The target is a carrier domain-containing protein from Chlorobiaceae.

Target sequence: MASLSKDEIREQLLRYLDETFPLFDPEAPDDTPMTEHGVDSLGTTNIVVHLEQRYLIRIDDSEITRANLGSVGALANFLDAKLNA

Starting nanobody binder, numbered sequentially: QVQLVESGGGLVQAGGSLRLSCVVSGSISSSDAVGWYRQAPGKQRELVAAIYAAGGTTYVDSVKGRFTISKDNAKKTVYLQMNSLKPEDTADYFCNLQRLDTEDNGVWGQGTQVTVSS

A model of the two together, with the target as the first chain:
Amino acid sequence: MASLSKDEIREQLLRYLDETFPLFDPEAPDDTPMTEHGVDSLGTTNIVVHLEQRYLIRIDDSEITRANLGSVGALANFLDAKLNA
Amino acid sequence: QVQLVESGGGLVQAGGSLRLSCVVSGSISSSDAVGWYRQAPGKQRELVAAIYAAGGTTYVDSVKGRFTISKDNAKKTVYLQMNSLKPEDTADYFCNLQRLDTEDNGVWGQGTQVTVSS
């Protein structure tokens, strides 16, 4: 069993995004595109570095996709899969 | 307060083995994750292997099949068994602890040097 539930992962992601991105709306639906939160390509790089360092994972360039990283829901699913693999 | 102390580094011939130890002192949580990083001169620090509280592991491709990360919870120690060492494994090796259930910053050890000679 993983040490973190998906709900806990989601809560951590929301705090990080809210603290890091001034336009982030933590009340928006989880499928809201990150671009609507003001996250550009530099912001995506920031997210990747954060996840790798915070959670001790490796994210390959091929995994940097909208399906994996393009919304809060996508990020939560992606991180849950990485931590529970 | 948590502190990490690495040991087990040294000089070894190519093809040889070393076992690194990372002893965790202080409070430890069941949600903690521990990783080994390495940094060669002039290069960025890179993740080598990580072990999670639930026992899951991850490895960088260049060490798969040669390195094994493990833990002994009773001794609060995380090990990196390094087999079939190559000169390109020469680096300072650091352990890092992340508290996955909090926002606290991760903790780094001081490092242990591994030198692999041909």

All structures and binding outcomes here are computed predictions, not laboratory measurements.

Imagine a design that differs from the starting binder only by A54→S and N96→V. How would its affinity compare?

Result: Higher predicted affinity, and it becomes the working design. The starting binder has no reliable placement. Now S54 in CDR2 hydrogen-bonds to the backbone of target L83, and V96 in CDR3 rests against target L56. Either contact could help.

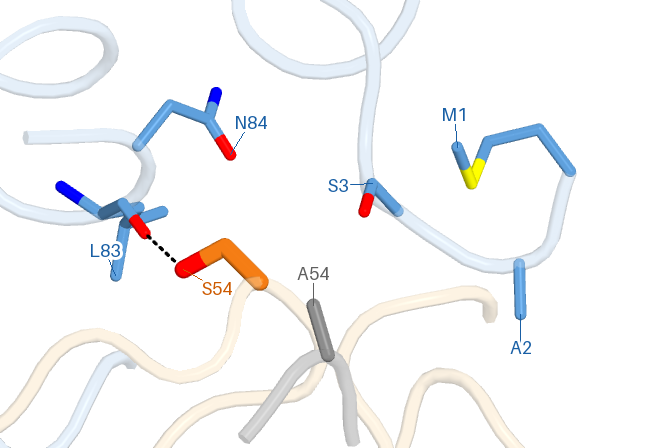
A54→S near target L83 and N84, with the old side chain gray, the new one orange and target residues blue. The close-ups each come from a single predicted structure, whose polar contacts are dashed; only those that persist from model to model count as bonds in the text.

Do V34→M and D101→A make a better or a worse binder?

Result: A better binder in the prediction, so both stay. Neither position makes much contact before or after, but binder A53, S54 and L100 gain packing against target S3, N84 and L83, respectively, suggesting an indirect benefit.

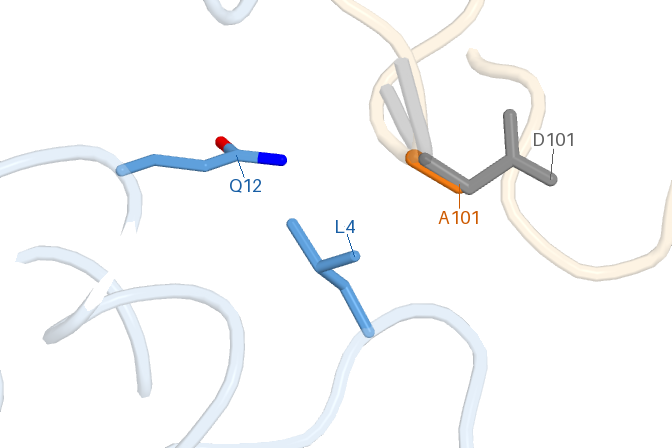
D101→A beside target L4 and Q12.

How do Y59→W and V96→R alter recognition of the target?

Result: Predicted recognition is about the same, and neither is kept. Binder position 59 still only grazes target R58. R96 retains packing on target L56 and hydrogen-bonds to the backbone of target Q53, a gain perhaps offset by contacts lost with target I57 and R54.

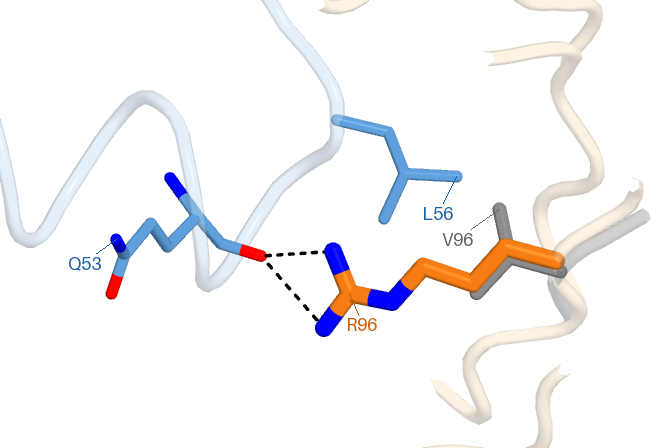
V96→R with target Q53 and L56.

What do Y52→L and T58→E do to binding?

Result: They greatly impair predicted binding and are dropped. In the working design, Y52 hydrogen-bonds to the backbone of target L56 and lies against target L56, I57 and L83, while T58 is peripheral. The variant cannot be placed reliably, plausibly because leucine lacks tyrosine's ring and hydroxyl.

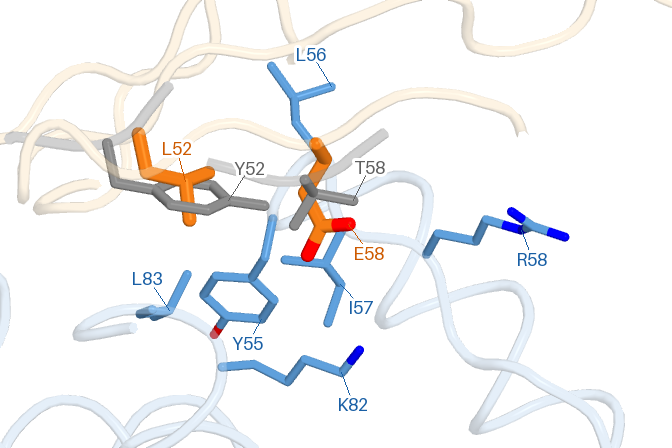
Y52→L and T58→E near target L56, I57, R58 and L83.

Would a design with S31→T, A53→D, T58→I and Y59→L bind better or worse than the working design?

Result: Worse, as modelled, so none stays. T31 and I58 gain packing on target S3 and I57, but D53 and L59 make no lasting contact. Binder L47 and Y52 lose packing along target L56 and I57, which may outweigh a new hydrogen bond from Y52 to the backbone of target Y55.

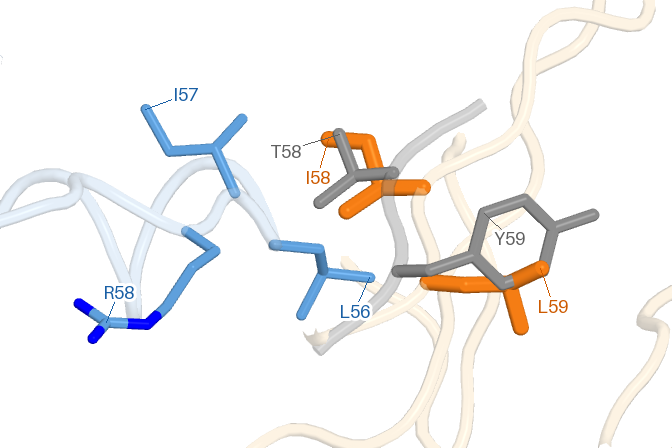
T58→I and Y59→L beside target L56, I57 and R58.

Do Y52→F and L100→Y represent an improvement?

Result: No, a large predicted regression, with no dependable binding geometry, and both are discarded. Phenylalanine lacks the hydroxyl that links Y52 to the target backbone. Binder L100 nestles among target L4, Y55 and L83, where tyrosine may be too bulky. Either change could be responsible.

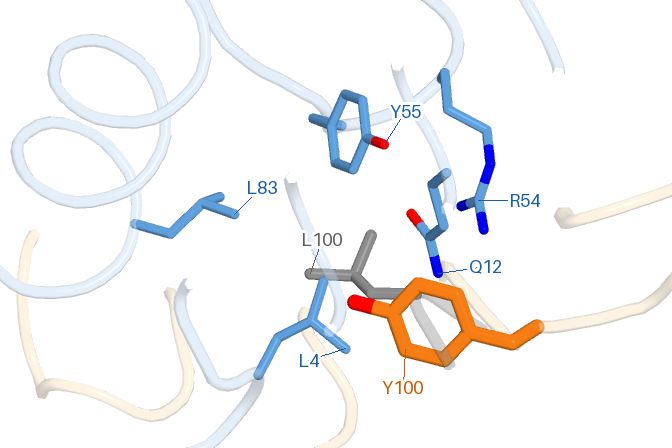
L100→Y laid onto the earlier design's pose, among target L4, Y55 and L83.

Imagine the working design with only A53→G and G56→S. How would its affinity compare?

Result: Higher predicted affinity, and both carry forward. G53 gives up packing on target S3, while S56 supplies a hydroxyl that bonds to the backbone of target A85. Binder A33 also settles against target L56. These gains may more than repay the lost methyl group.

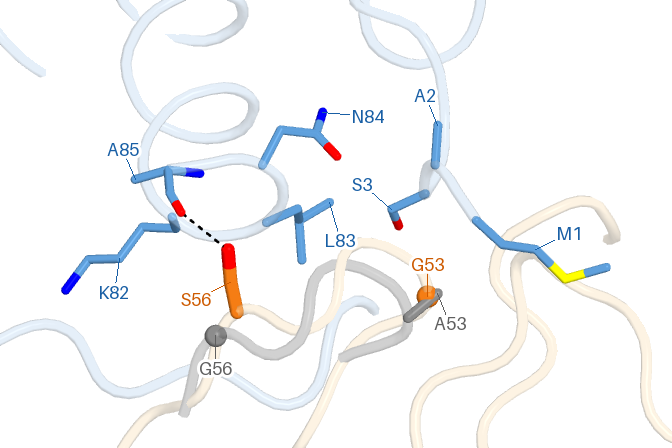
G56→S and A53→G near target M1, S3 and A85.

Do G53→H and E103→D make a better or a worse binder?

Result: A far worse binder by prediction, so neither stays. H53 only brushes target M1, and D103 preserves the salt bridge to target R15. These contacts explain little, although binder V60 and L100 lose packing on target R58 and L83, hinting at a shifted fit.

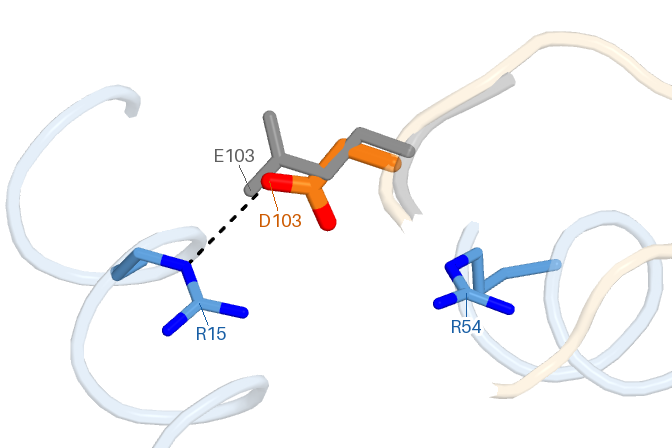
E103→D with target R15 and R54.

How do S30→F, G53→F, R99→L and L100→Y alter recognition?

Result: Predicted recognition worsens sharply, no clear pose emerges, and all are dropped. S30 and G53 previously skim the target's N-terminus, whereas the backbones of R99 and L100 bond to target R54. L100→Y is again a suspect, though it is not tested alone.

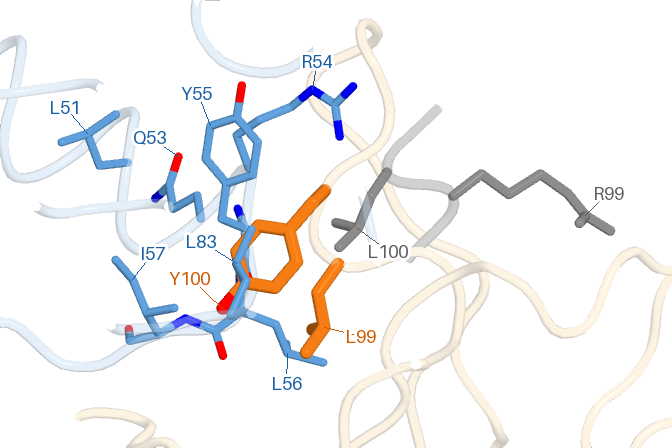
L100→Y and R99→L laid onto the earlier design's pose, near target R54, Y55 and L83.

What do S31→T, Y52→M, G55→N and T58→W do to binding?

Result: They impair modelled binding, and the working design stands. T31, N55 and W58 gain packing on target A2, M1 and R58. M52 still meets target L56 but loses tyrosine's hydrogen bond and its contacts with target I57 and L83. Gains at the edge apparently cannot replace that central grip.

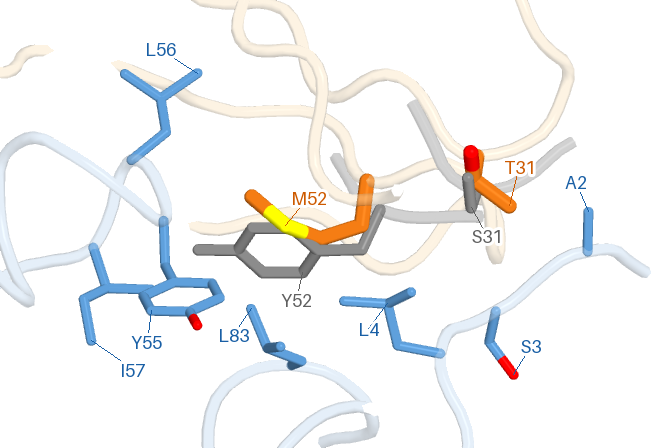
Y52→M and S31→T with target A2, L56, I57 and L83.

Would a design with S31→T, V96→Y, Q98→K and D104→E bind better or worse?

Result: Better in the prediction, and it becomes the working design. T31 packs against target L4, Y96 maintains contact with target L56, and binder position 104 remains unengaged. K98 gives up glutamine's hydrogen bonds to the target backbone and sits near the like-charged target R54, but adds packing on target L56. Binder E103 gains a salt bridge to that arginine, possibly offsetting the repulsion and some contacts lost elsewhere. No single change can be credited.

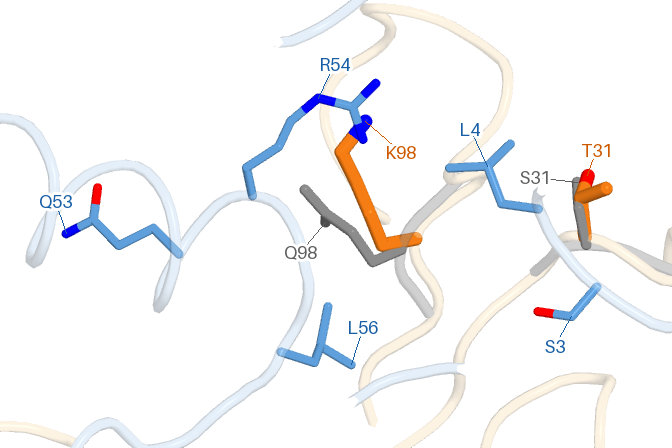
Q98→K and S31→T near target L4, R54 and L56.

Do S30→D and Y96→R represent an improvement?

Result: No, a large computed regression, so neither is kept. D30 still only grazes the target's N-terminus, R96 still lies against target L56, and binder Y52 regains contact with target I57. The contacts do not explain the loss. Arginine at 96 appears tolerated earlier, beside binder Q98, so it may suit the positive K98 less well.

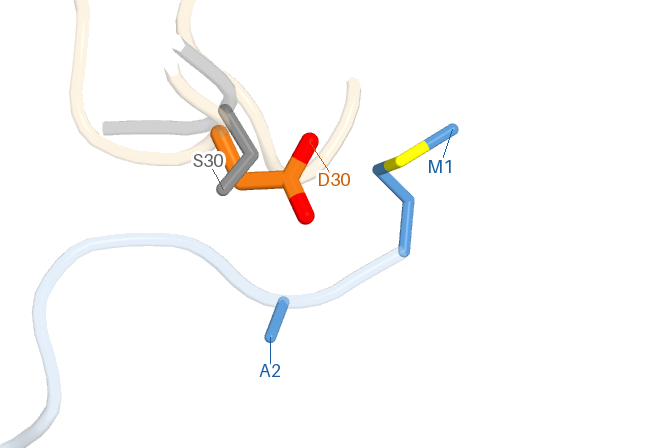
S30→D beside target M1 and A2.

Imagine the working design with only A50→S and L100→F. How would its affinity compare?

Result: Much lower predicted affinity, and both are discarded. S50 adds a hydrogen bond to the backbone of target L56, and F100 keeps leucine's contacts while reaching target L4. Yet binder A33 and Y37 lose packing on target L56, as does binder L47 on target I57. The larger side chains may wedge these surfaces apart.

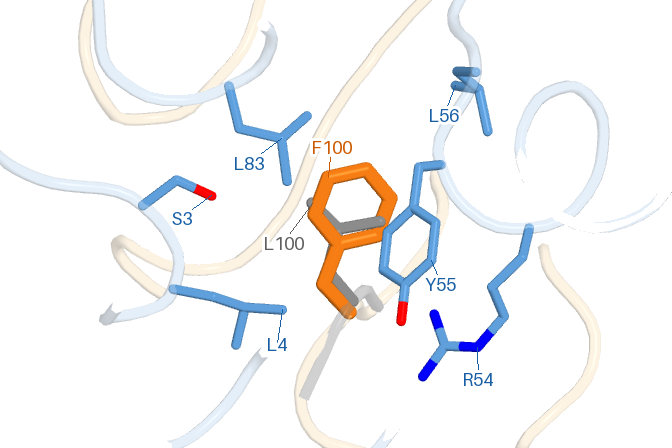
L100→F among target L4, Y55 and L83.

Do S30→Y, S54→D, S56→D and L100→F make a better or a worse binder?

Result: A far worse binder as modelled, with no trustworthy placement, so none stays. S30 is peripheral, but S54 and S56 bond to the backbone of target L83 and A85. Aspartate cannot donate a hydrogen bond as serine does and may be repelled by the target's C-terminus. F100 may add crowding.

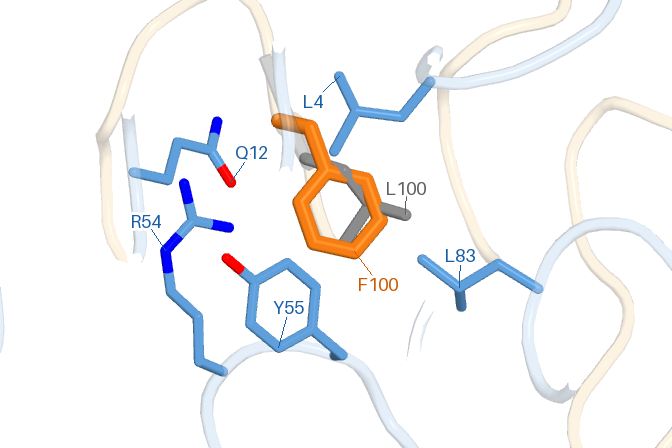
L100→F laid onto the earlier design's pose, near target L4, Y55 and L83.

How do S56→D and Y96→T alter recognition?

Result: Predicted recognition worsens greatly, the pose becomes uncertain, and both are dropped. A negative charge replaces the hydroxyl bonded to target A85, and a short polar side chain replaces the ring against target L56. Either could unsettle the interface.

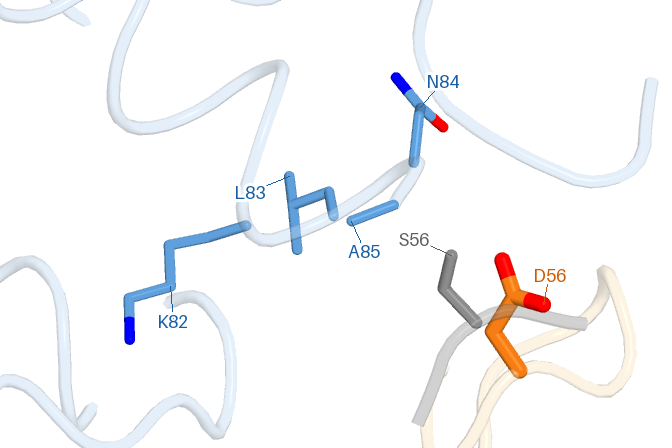
S56→D beside target K82, L83, N84 and A85.

What do K98→R and E103→P do to binding?

Result: They severely impair predicted binding, and neither is kept. R98 retains lysine's contacts and adds a hydrogen bond to the backbone of target R54. P103 forfeits the salt bridges to target R15 and R54, and binder A33 loses packing on target L56. The missing charge is a likely cause, though proline could also distort CDR3.

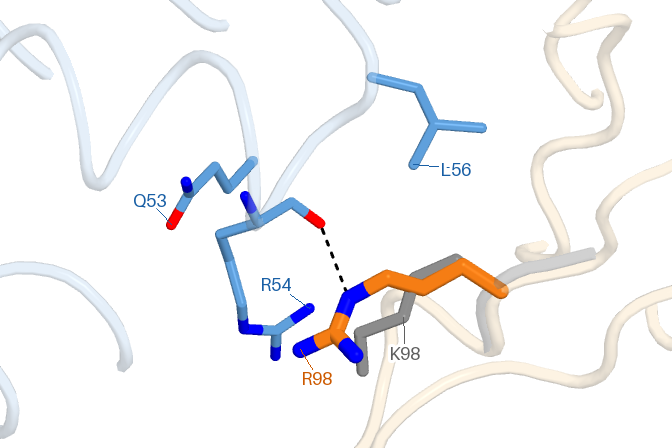
K98→R with target Q53, R54 and L56.

The best design carries S31→T, V34→M, A53→G, A54→S, G56→S, N96→Y (by way of valine), Q98→K, D101→A and D104→E. It is predicted to bind far better than the start, with a confidently modelled interface.

Final sequence: QVQLVESGGGLVQAGGSLRLSCVVSGSISSTDAMGWYRQAPGKQRELVAAIYGSGSTTYVDSVKGRFTISKDNAKKTVYLQMNSLKPEDTADYFCYLKRLATEENGVWGQGTQVTVSS

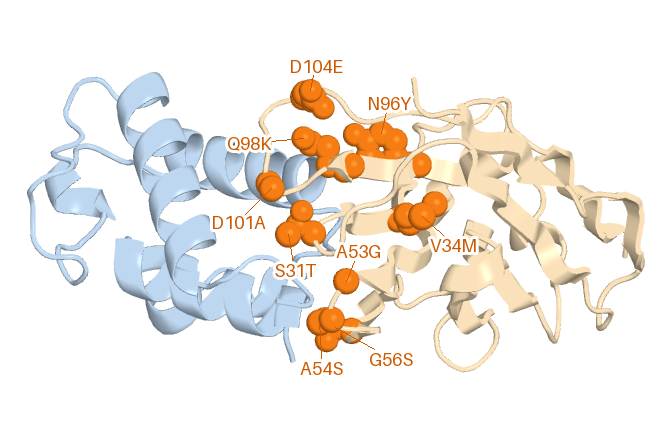
The final complex, with the target pale blue, the binder pale orange and side chains that differ from the start as orange spheres.

The predictions favor a binder that surrounds target L56 with nonpolar surface, here from A33, Y37, A50, Y52, Y96 and the carbon chain of K98, while L47 and T58 cover target I57. They favor tyrosine at binder position 52 for both packing and hydrogen bonding, serines at 54 and 56 for the target's C-terminal backbone, leucine at 100 against target Y55 and L83, and glutamate at 103 to pair with target R15 and R54.

They disfavor designs that replace binder Y52 or E103, put aromatic rings at 100, place aspartate at 54 or 56, or add bulk at 53, although each of these changes is seen only alongside others. An extra hydrogen bond or edge contact is not expected to help when it costs packing around target L56.